Mutations in a nanobody against a Dreissena polymorpha RING-type domain-containing protein

The target is a RING-type domain-containing protein from Dreissena polymorpha.

Target sequence: MEKKTHLLDILDANAPQQTIEDIMRENEEMKQRLMCTVCLDKFRCIVFLPCRHLLACEQCGLPVNTCMRCNTMVKEHMKVIRAVSN

Starting nanobody, numbered sequentially along the chain: QVQLQESGGGLVQAGGSLRLSCAASGSFSEILNMGWYRQAPGKQRELVAHSAGGGGTRYADSVKGRFTISRDNAKNTVYLQMNSLKPEDTAVYYCNAKVLSRGGRVEEYWGQGTQVTVSS

Predicted starting complex, target first:
Amino acid sequence: MEKKTHLLDILDANAPQQTIEDIMRENEEMKQRLMCTVCLDKFRCIVFLPCRHLLACEQCGLPVNTCMRCNTMVKEHMKVIRAVSN
Amino acid sequence: QVQLQESGGGLVQAGGSLRLSCAASGSFSEILNMGWYRQAPGKQRELVAHSAGGGGTRYADSVKGRFTISRDNAKNTVYLQMNSLKPEDTAVYYCNAKVLSRGGRVEEYWGQGTQVTVSS
């Protein structure tokens, strides 16, 4: 008599399709929030200081001298690297 | 101040082709992104394609493989080659640009729009 429960069997048999689709949609929405607001092509990696907004990739962000969100003058550009966890 | 001038719209039969052009003029340091959006009657404006200054391109799924965006940076002009046109492509097509002003501000501009009508 087999008593092992395989994780894939549980996910295939009991996981609602709507829950899987919800997880995929939430992941795509999170990725969109990470994209450069200017080119919509590369990830954000430039923090404008002193306002601390993260809005643009390196190529779009380095030449910016006024934050496009708050209109604060940019005194410094800080490049950040995001680690992908989870 | 920046102005965007579209051209190339019109009436075409299904399966046909059109080429849209959009030229940017005015005072700016750099064009950061140029592209095309469209709006059909009763629908929200949607992205069709854009070309980033770094060379990346993005297409709506509904046009991928049929439409091609390109740029002539010397003329500050973006083109949209539209092949295998379908009645569902009927819309007003708007040029969009995000530019870097000479003072280091990102500014967004829209064209007046050009009608594309695809008949059956």
């Amino acid at each position: 008599m087999e008593k092992k429960t395989h994780l894939l069997d549980i996910l295939d048999a009991n996981a609602p399709q709507q829950t899987i689709e919800d997880i995929m949609r939430e992941n795509e929405e999170m990725k969109q929030r990470l994209m450069c607001t200017v080119c919509l092509d590369k990830f954000r990696c430039i923090v404008f200081l002193p306002c601390r907004h993260l809005l643009a990739c390196e190529q779009c962000g380095l030449p910016v001298n006024t934050c496009m969100r708050c209109n604060t003058m940019v005194k410094e550009h800080m490049k950040v690297i995001r680690a992908v966890s989870n | 101040q920046v102005q965007l001038q579209e051209s190339g719209g019109g009436l075409v039969q299904a399966g046909g082709s059109l080429r849209l052009s959009c030229a940017a003029s005015g005072s700016f340091s750099e064009i950061l992104n140029m592209g095309w959006y469209r709006q059909a009657p009763g629908k929200q404006r949607e992205l069709v394609a854009h070309s980033a200054g770094g060379g990346g391109t993005r297409y709506a799924d509904s046009v991928k493989g049929r439409f091609t965006i390109s740029r002539d940076n010397a003329k500050n002009t973006v083109y949209l080659q539209m092949n295998s046109l379908k009645p569902e492509d009927t819309a007003v097509y708007y040029c969009n640009a995000k530019v870097l002003s000479r003072g280091g501000r990102v500014e967004e501009y829209w064209g007046q729009g050009t009608q594309v009508t695809v008949s059956s």

All structures and binding changes described here come from a computational assessment of predicted interfaces, not from measurement.

Round 1. Mutating the nanobody's Gly104 to Ala and Val106 to Ile, both in CDR3, is predicted to impair binding. In the template, here the starting design, Gly104 hydrogen-bonds backbone to backbone with target Asn65 and Thr66, while Val106 rests against target Val38 and Met68. Each mutation adds only one carbon, but the variant cannot be placed reliably on the target, so the cause is unclear.

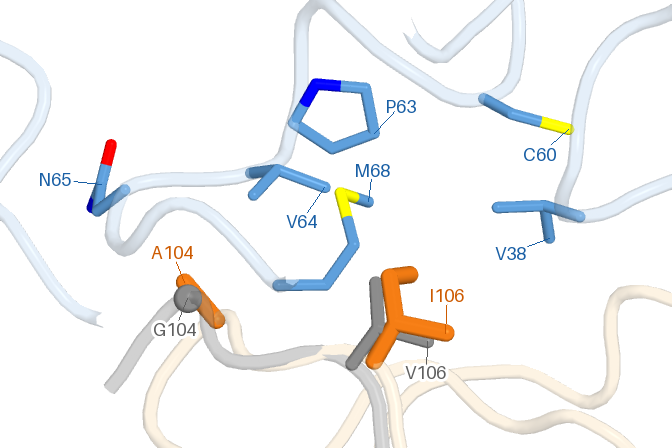
Gly104 to Ala and Val106 to Ile near target Val38, Asn65 and Met68, with old side chains gray, new ones orange and target residues blue. Only one of the repeated predictions is pictured each time, with dashes for its possible hydrogen bonds; some don't hold up in repeat predictions, and the text doesn't count them.

Round 2. With Gly53 to Ser and Arg58 to Gln in CDR2, predicted affinity falls. The original residues only graze the target, Gly53 at Gln59 and Arg58 at Leu40. These faint contacts do not explain the result, and the variant's position is uncertain.

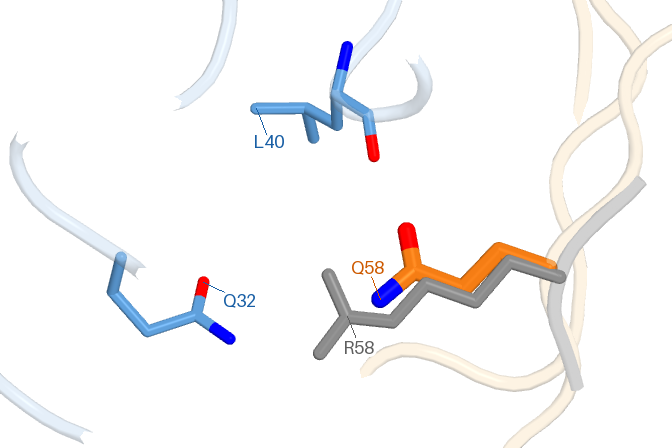
Arg58 to Gln near target Gln32 and Leu40, with the variant overlaid on the template's pose.

Round 3. Gly53 to His and Gly54 to Ser together are predicted to improve binding. Both CDR2 glycines merely brush target Gln59, and His53 does no more. Ser54, however, hydrogen-bonds to target Asp41 and lies against Lys42. A small hydroxyl side chain suits a carboxylate partner and plausibly contributes, although the mutations are not tested separately. This variant becomes the template.

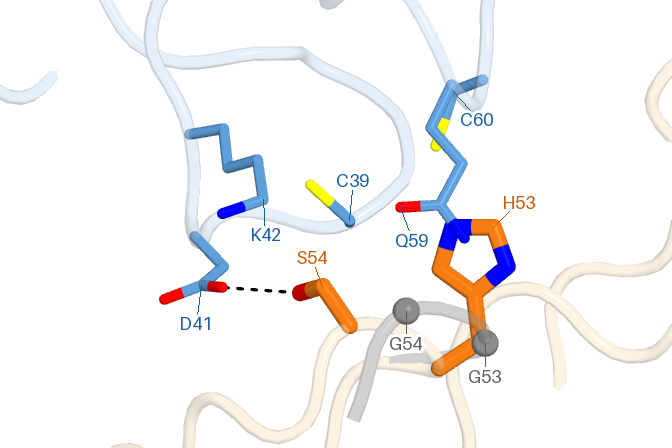
Gly53 to His and Gly54 to Ser beside target Asp41, Lys42 and Gln59.

Round 4. Gly56 to Ala in CDR2, paired with Lys98 to Leu in CDR3, gives a large predicted loss. Gly56 has only marginal contact with target Asp41, whereas Lys98 hydrogen-bonds to the backbone of target Thr37 and lies along Val38. No dependable complex emerges, but a leucine side chain has no donor with which to keep that bond.

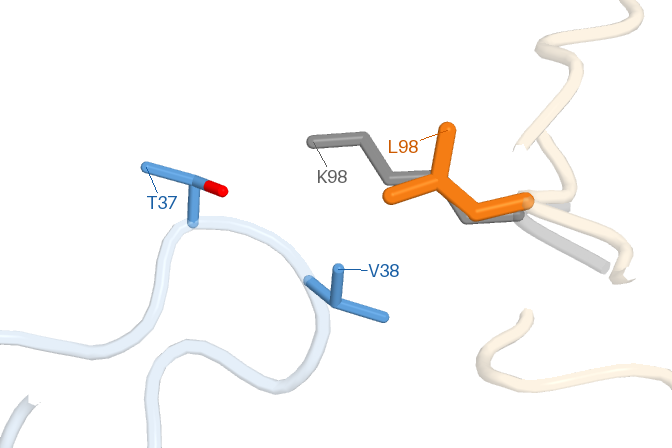
Lys98 to Leu beside target Thr37 and Val38.

Round 5. Predicted affinity is much lower with Gly56 to Tyr and Lys98 to Arg, and the binding mode is unresolved. Arginine keeps the positive charge, but its broad guanidinium group may not meet the target's Thr37 backbone as lysine's amine does. The large ring introduced near target Asp41 could equally be responsible.

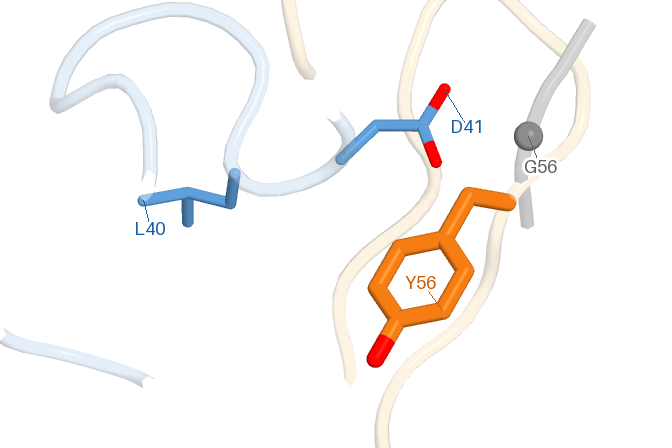
Gly56 to Tyr near target Leu40 and Asp41.

Round 6. A variant carrying Asn33 to Trp in CDR1 and Lys98 to Gln is predicted to bind far more weakly. Asn33 hydrogen-bonds to the backbone of target Val38 and sits against Cys39, so both mutations alter residues that grip the main chain of the same target loop. Tryptophan may be too bulky and glutamine too short, though no reliable structure is available to check this.

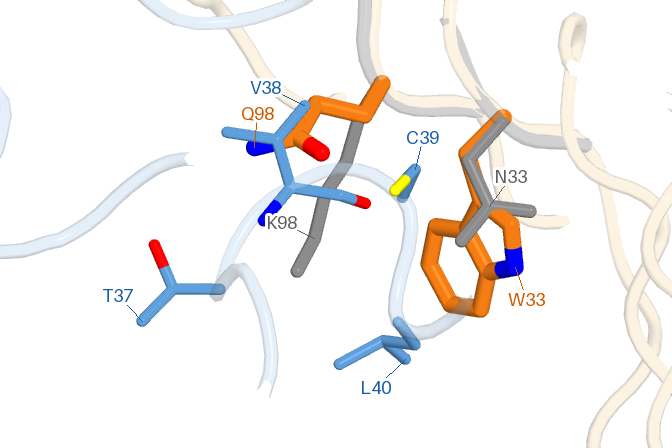
Asn33 to Trp and Lys98 to Gln along target Thr37 to Leu40, superimposed on the template's pose.

Round 7. Gly56 to Leu, with Gly103 to Pro in CDR3, is predicted to impair binding severely, leaving the nanobody's placement uncertain. The glycines hardly reach the target, at Asp41 and Asn65 respectively, so lost contacts explain little. Glycine permits backbone angles that leucine and especially proline disfavor, and either loop may depend on that freedom.

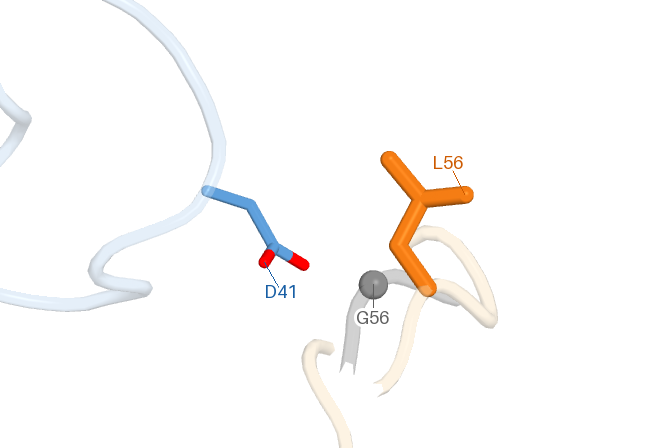
Gly56 to Leu next to target Asp41.

Round 8. On mutating Ser54 to Asn and Lys98 to Ser, predicted affinity falls sharply. The template's hydrogen bonds to target Asp41 and Thr37 are both at stake. Asparagine can still donate a bond, with different geometry, but serine is probably too short to stand in for lysine. The new contacts cannot be assigned with confidence.

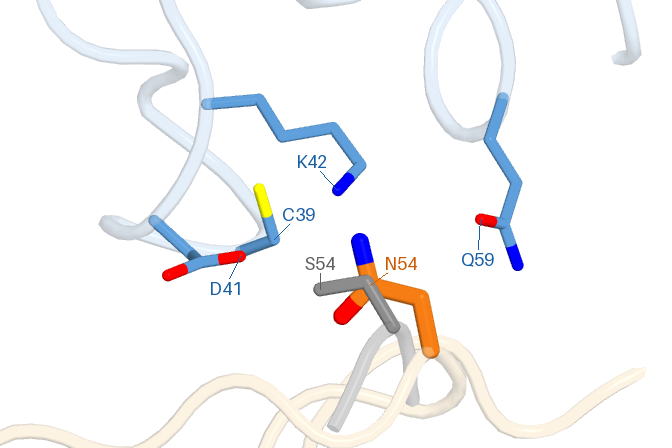
Ser54 to Asn among target Cys39, Asp41, Lys42 and Gln59.

Round 9. Ser54 to Thr, together with Arg102 to Leu in CDR3, brings a predicted gain. Thr54 retains the hydrogen bond to target Asp41 and the contact with Lys42, and now also meets Cys39 and Gln59. Its extra methyl group appears to fill space without sacrificing the hydroxyl. Position 102 has no consistent target contact before or after, although an indirect effect remains possible. Both mutations enter the template.

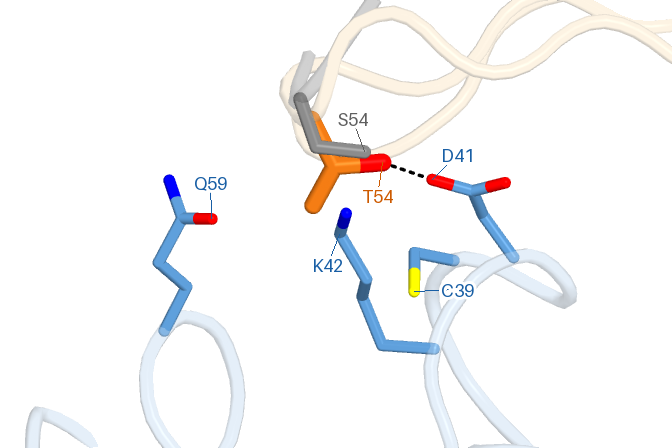
Ser54 to Thr among target Cys39, Asp41, Lys42 and Gln59.

Round 10. Predicted affinity is far lower for Asn33 to Glu combined with Gly103 to Val, and no trustworthy arrangement is found. Glutamate lacks the amide donor that presumably lets Asn33 bond to the target's Val38 backbone, and it brings a charge next to Cys39. Valine may also constrain CDR3 where the glycine skims target Asn65.

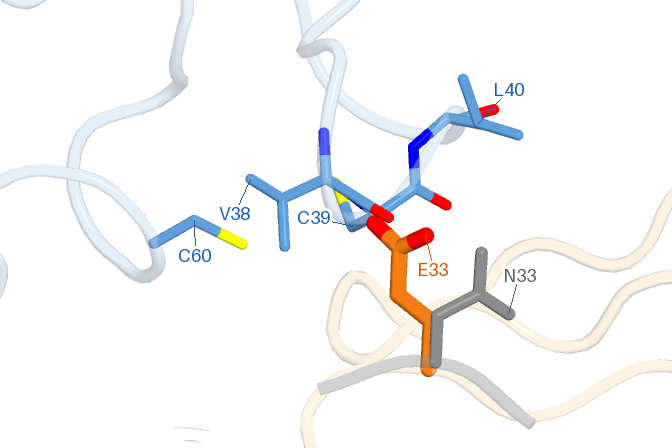
Asn33 to Glu near target Val38, Cys39 and Leu40, with the variant placed on the template's pose.

Round 11. Lys98 to Leu with Gly103 to His is predicted to impair binding greatly. Leu98 still lies against target Val38, but the hydrogen bond to Thr37 disappears, and the nanobody's Val106 loses its own contact with Val38. His103 stays as marginal to target Asn65 as the glycine. This suggests that nonpolar contact alone cannot replace lysine's amine, though the histidine may share the blame.

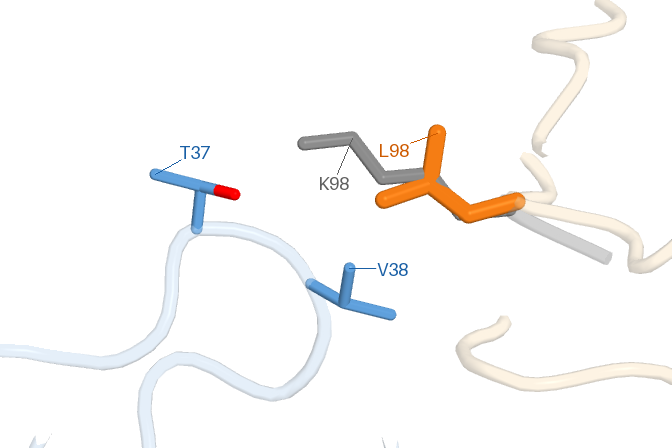
Lys98 to Leu next to target Thr37 and Val38.

Round 12. A large predicted loss follows Asn33 to His and, in CDR3, Leu100 to Ile. Isoleucine preserves the leucine's contact with target Pro63. His33, in contrast, gives up the backbone hydrogen bond and the Cys39 contact, and only just reaches target Val38. The contacts thus point toward position 33, where a ring seems a poor substitute for the compact amide.

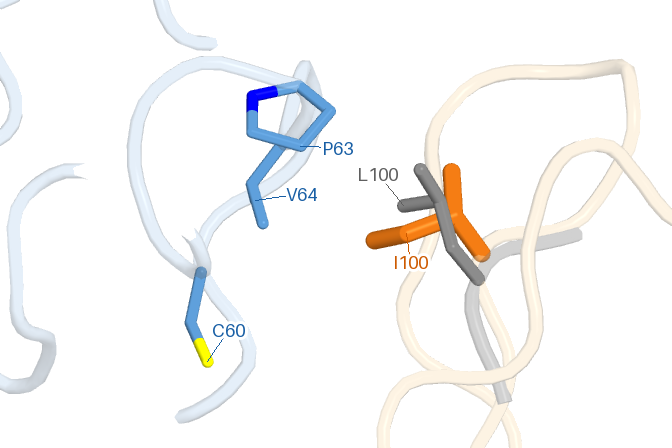
Leu100 to Ile near target Cys60, Pro63 and Val64.

Round 13. With Gly104 to Val and Val106 to Trp, the nanobody is predicted to bind much more weakly and has no well-defined position. A branched residue at 104 could distort the backbone that bonds to target Asn65. Tryptophan may also overfill the nonpolar site that Val106 occupies at target Val38 and Met68.

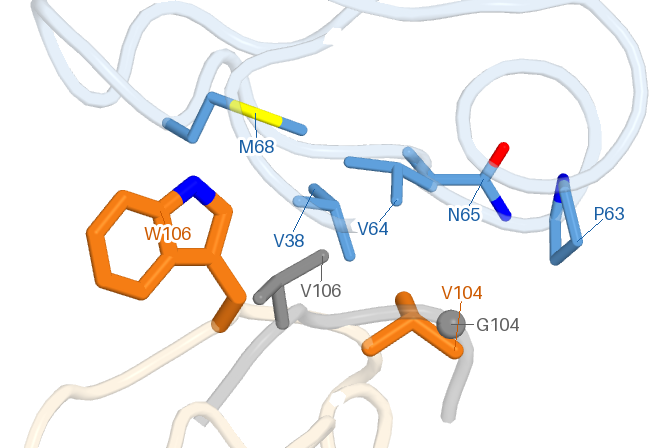
Gly104 to Val and Val106 to Trp near target Val38, Asn65 and Met68.

Round 14. Mutating His53 to Gly and Thr54 to Asp makes predicted affinity fall steeply. In the current template His53 rests against target Gln59 and Cys60 in a helix, and glycine removes that side chain. Aspartate replaces the hydroxyl facing target Asp41 with a like charge, which probably repels. The variant's structure is too uncertain to separate these effects.

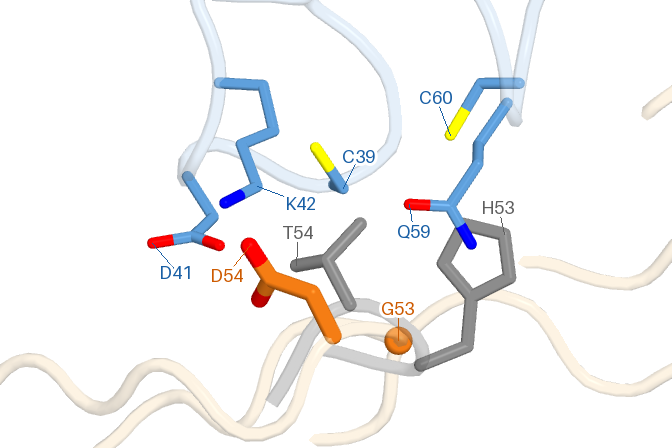
His53 to Gly and Thr54 to Asp near target Asp41, Gln59 and Cys60, overlaid on the template's pose.

Round 15. Leu32 to Tyr in CDR1 and Thr54 to Gly produce a large predicted loss, with no reliable placement. Glycine has no side chain to bond to target Asp41 or to reach Cys39, Lys42 and Gln59 as threonine does. Tyrosine, meanwhile, puts a longer, rigid group where leucine fits against target Val38.

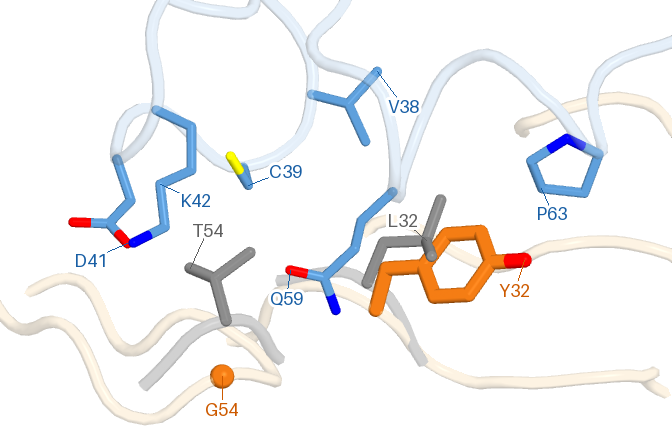
Leu32 to Tyr and Thr54 to Gly near target Val38, Asp41 and Lys42, superimposed on the template's pose.

Round 16. Predicted affinity is much lower with Leu32 to Phe and, in CDR3, Arg105 to Glu. An aromatic ring again replaces the leucine at target Val38, while the residue lying against target Thr66 becomes shorter and reverses its charge. Poor fit of a ring at position 32 would agree with round 15, but the complex is unresolved and either mutation could be responsible.

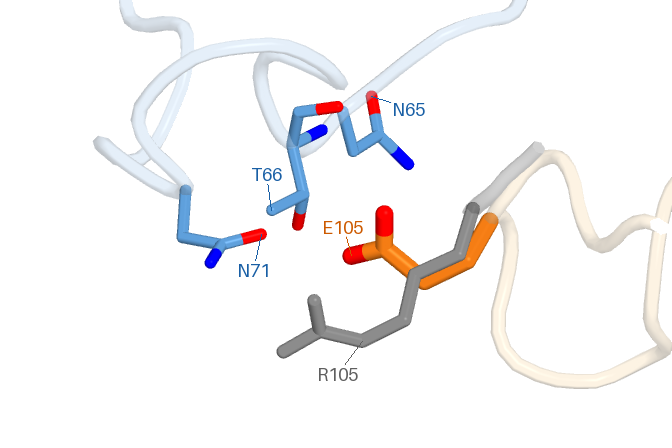
Arg105 to Glu near target Asn65, Thr66 and Asn71, with the variant placed on the template's pose.

Round 17. Arg58 to Lys with Gly104 to Ser is predicted to improve binding. In the template, Arg58 now forms a salt bridge with target Glu28 and a hydrogen bond to the Leu40 backbone; Lys58 only brushes those residues. Ser104 keeps the main-chain bond to target Asn65 and adds close contact with it. That addition may help, but the contacts do not fully explain a gain despite the lost arginine bonds. Both mutations are carried forward.

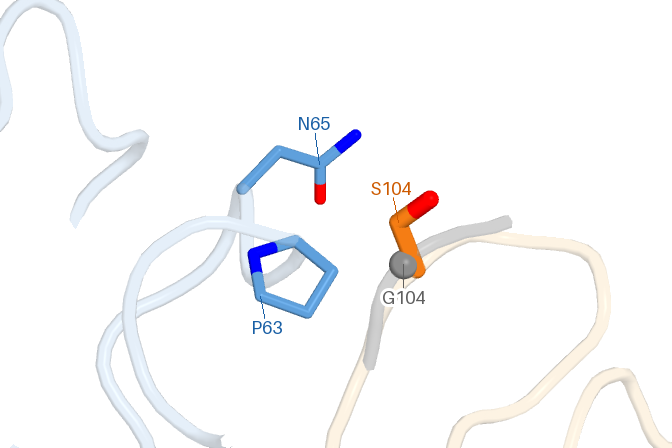
Gly104 to Ser beside target Pro63 and Asn65.

Round 18. Asn33 to Val with Leu100 to Ile is predicted to bind far more weakly. Val33 touches target Val38 and Cys39 but forms no backbone hydrogen bond, while Ile100 keeps the Pro63 contact. Elsewhere, the nanobody's Leu32 gains contact with target Cys60, Thr54 loses Cys39, and Arg105 loses its hydrogen bond to target Asn71. Since valine is close to asparagine in size, the missing amide is a likely cause, although Ile100 is present here as in round 12.

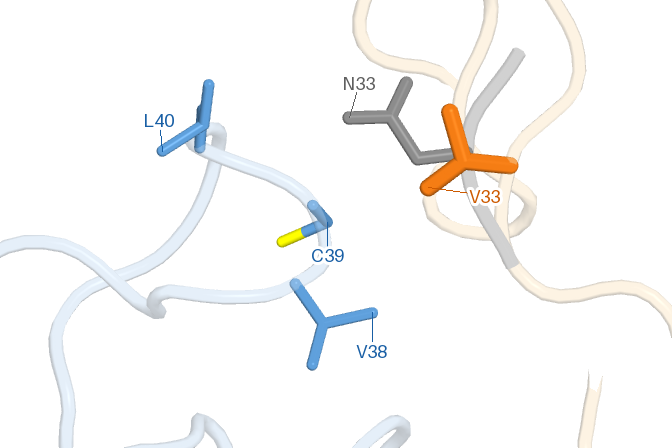
Asn33 to Val beside target Val38, Cys39 and Leu40.

The best design is the template from round 17, which carries Gly53 to His, Gly54 to Thr, Arg58 to Lys, Arg102 to Leu and Gly104 to Ser. Its predicted affinity is far higher than that of the starting nanobody, and its modelled interface is moderately confident.

Final sequence: QVQLQESGGGLVQAGGSLRLSCAASGSFSEILNMGWYRQAPGKQRELVAHSAHTGGTKYADSVKGRFTISRDNAKNTVYLQMNSLKPEDTAVYYCNAKVLSLGSRVEEYWGQGTQVTVSS

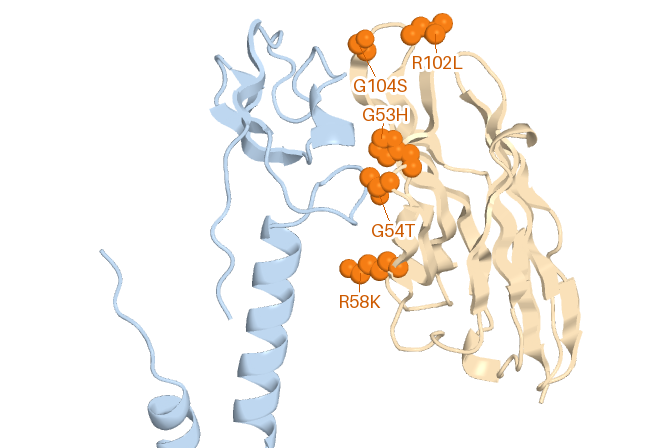
The final complex, with the target pale blue, the nanobody pale orange and side chains that differ from the start shown as orange spheres.

The predictions favor a binder that hydrogen-bonds to the exposed backbone of the target's loops and surrounds those bonds with modestly sized side chains. Since all mutations come in pairs, individual preferences are inferences. The clearest are for the nanobody's Asn33 and Lys98, donors that reach the backbone of target Val38 and Thr37; every variant replacing either is predicted to bind much more weakly. Aliphatic Leu32 and Val106 cover target Val38, with Val106 also meeting Met68. His50 and Ala52 lie against target Leu40 and Cys39, and Leu100 against Pro63.

In CDR2, the predictions favor a small hydroxyl side chain at 54, preferably threonine, facing target Asp41, with His53 alongside at target Gln59 and Cys60. In CDR3, they favor serine or glycine at 104, bonding through the backbone to target Asn65, and arginine at 105 against target Thr66 and Asn71. The salt bridge from position 58 to target Glu28 appears dispensable. They disfavor aromatic rings at 32, 33 and 106, acidic residues at 33, 54 and 105, and replacement of Gly56 or Gly103, despite how little those glycines touch the target.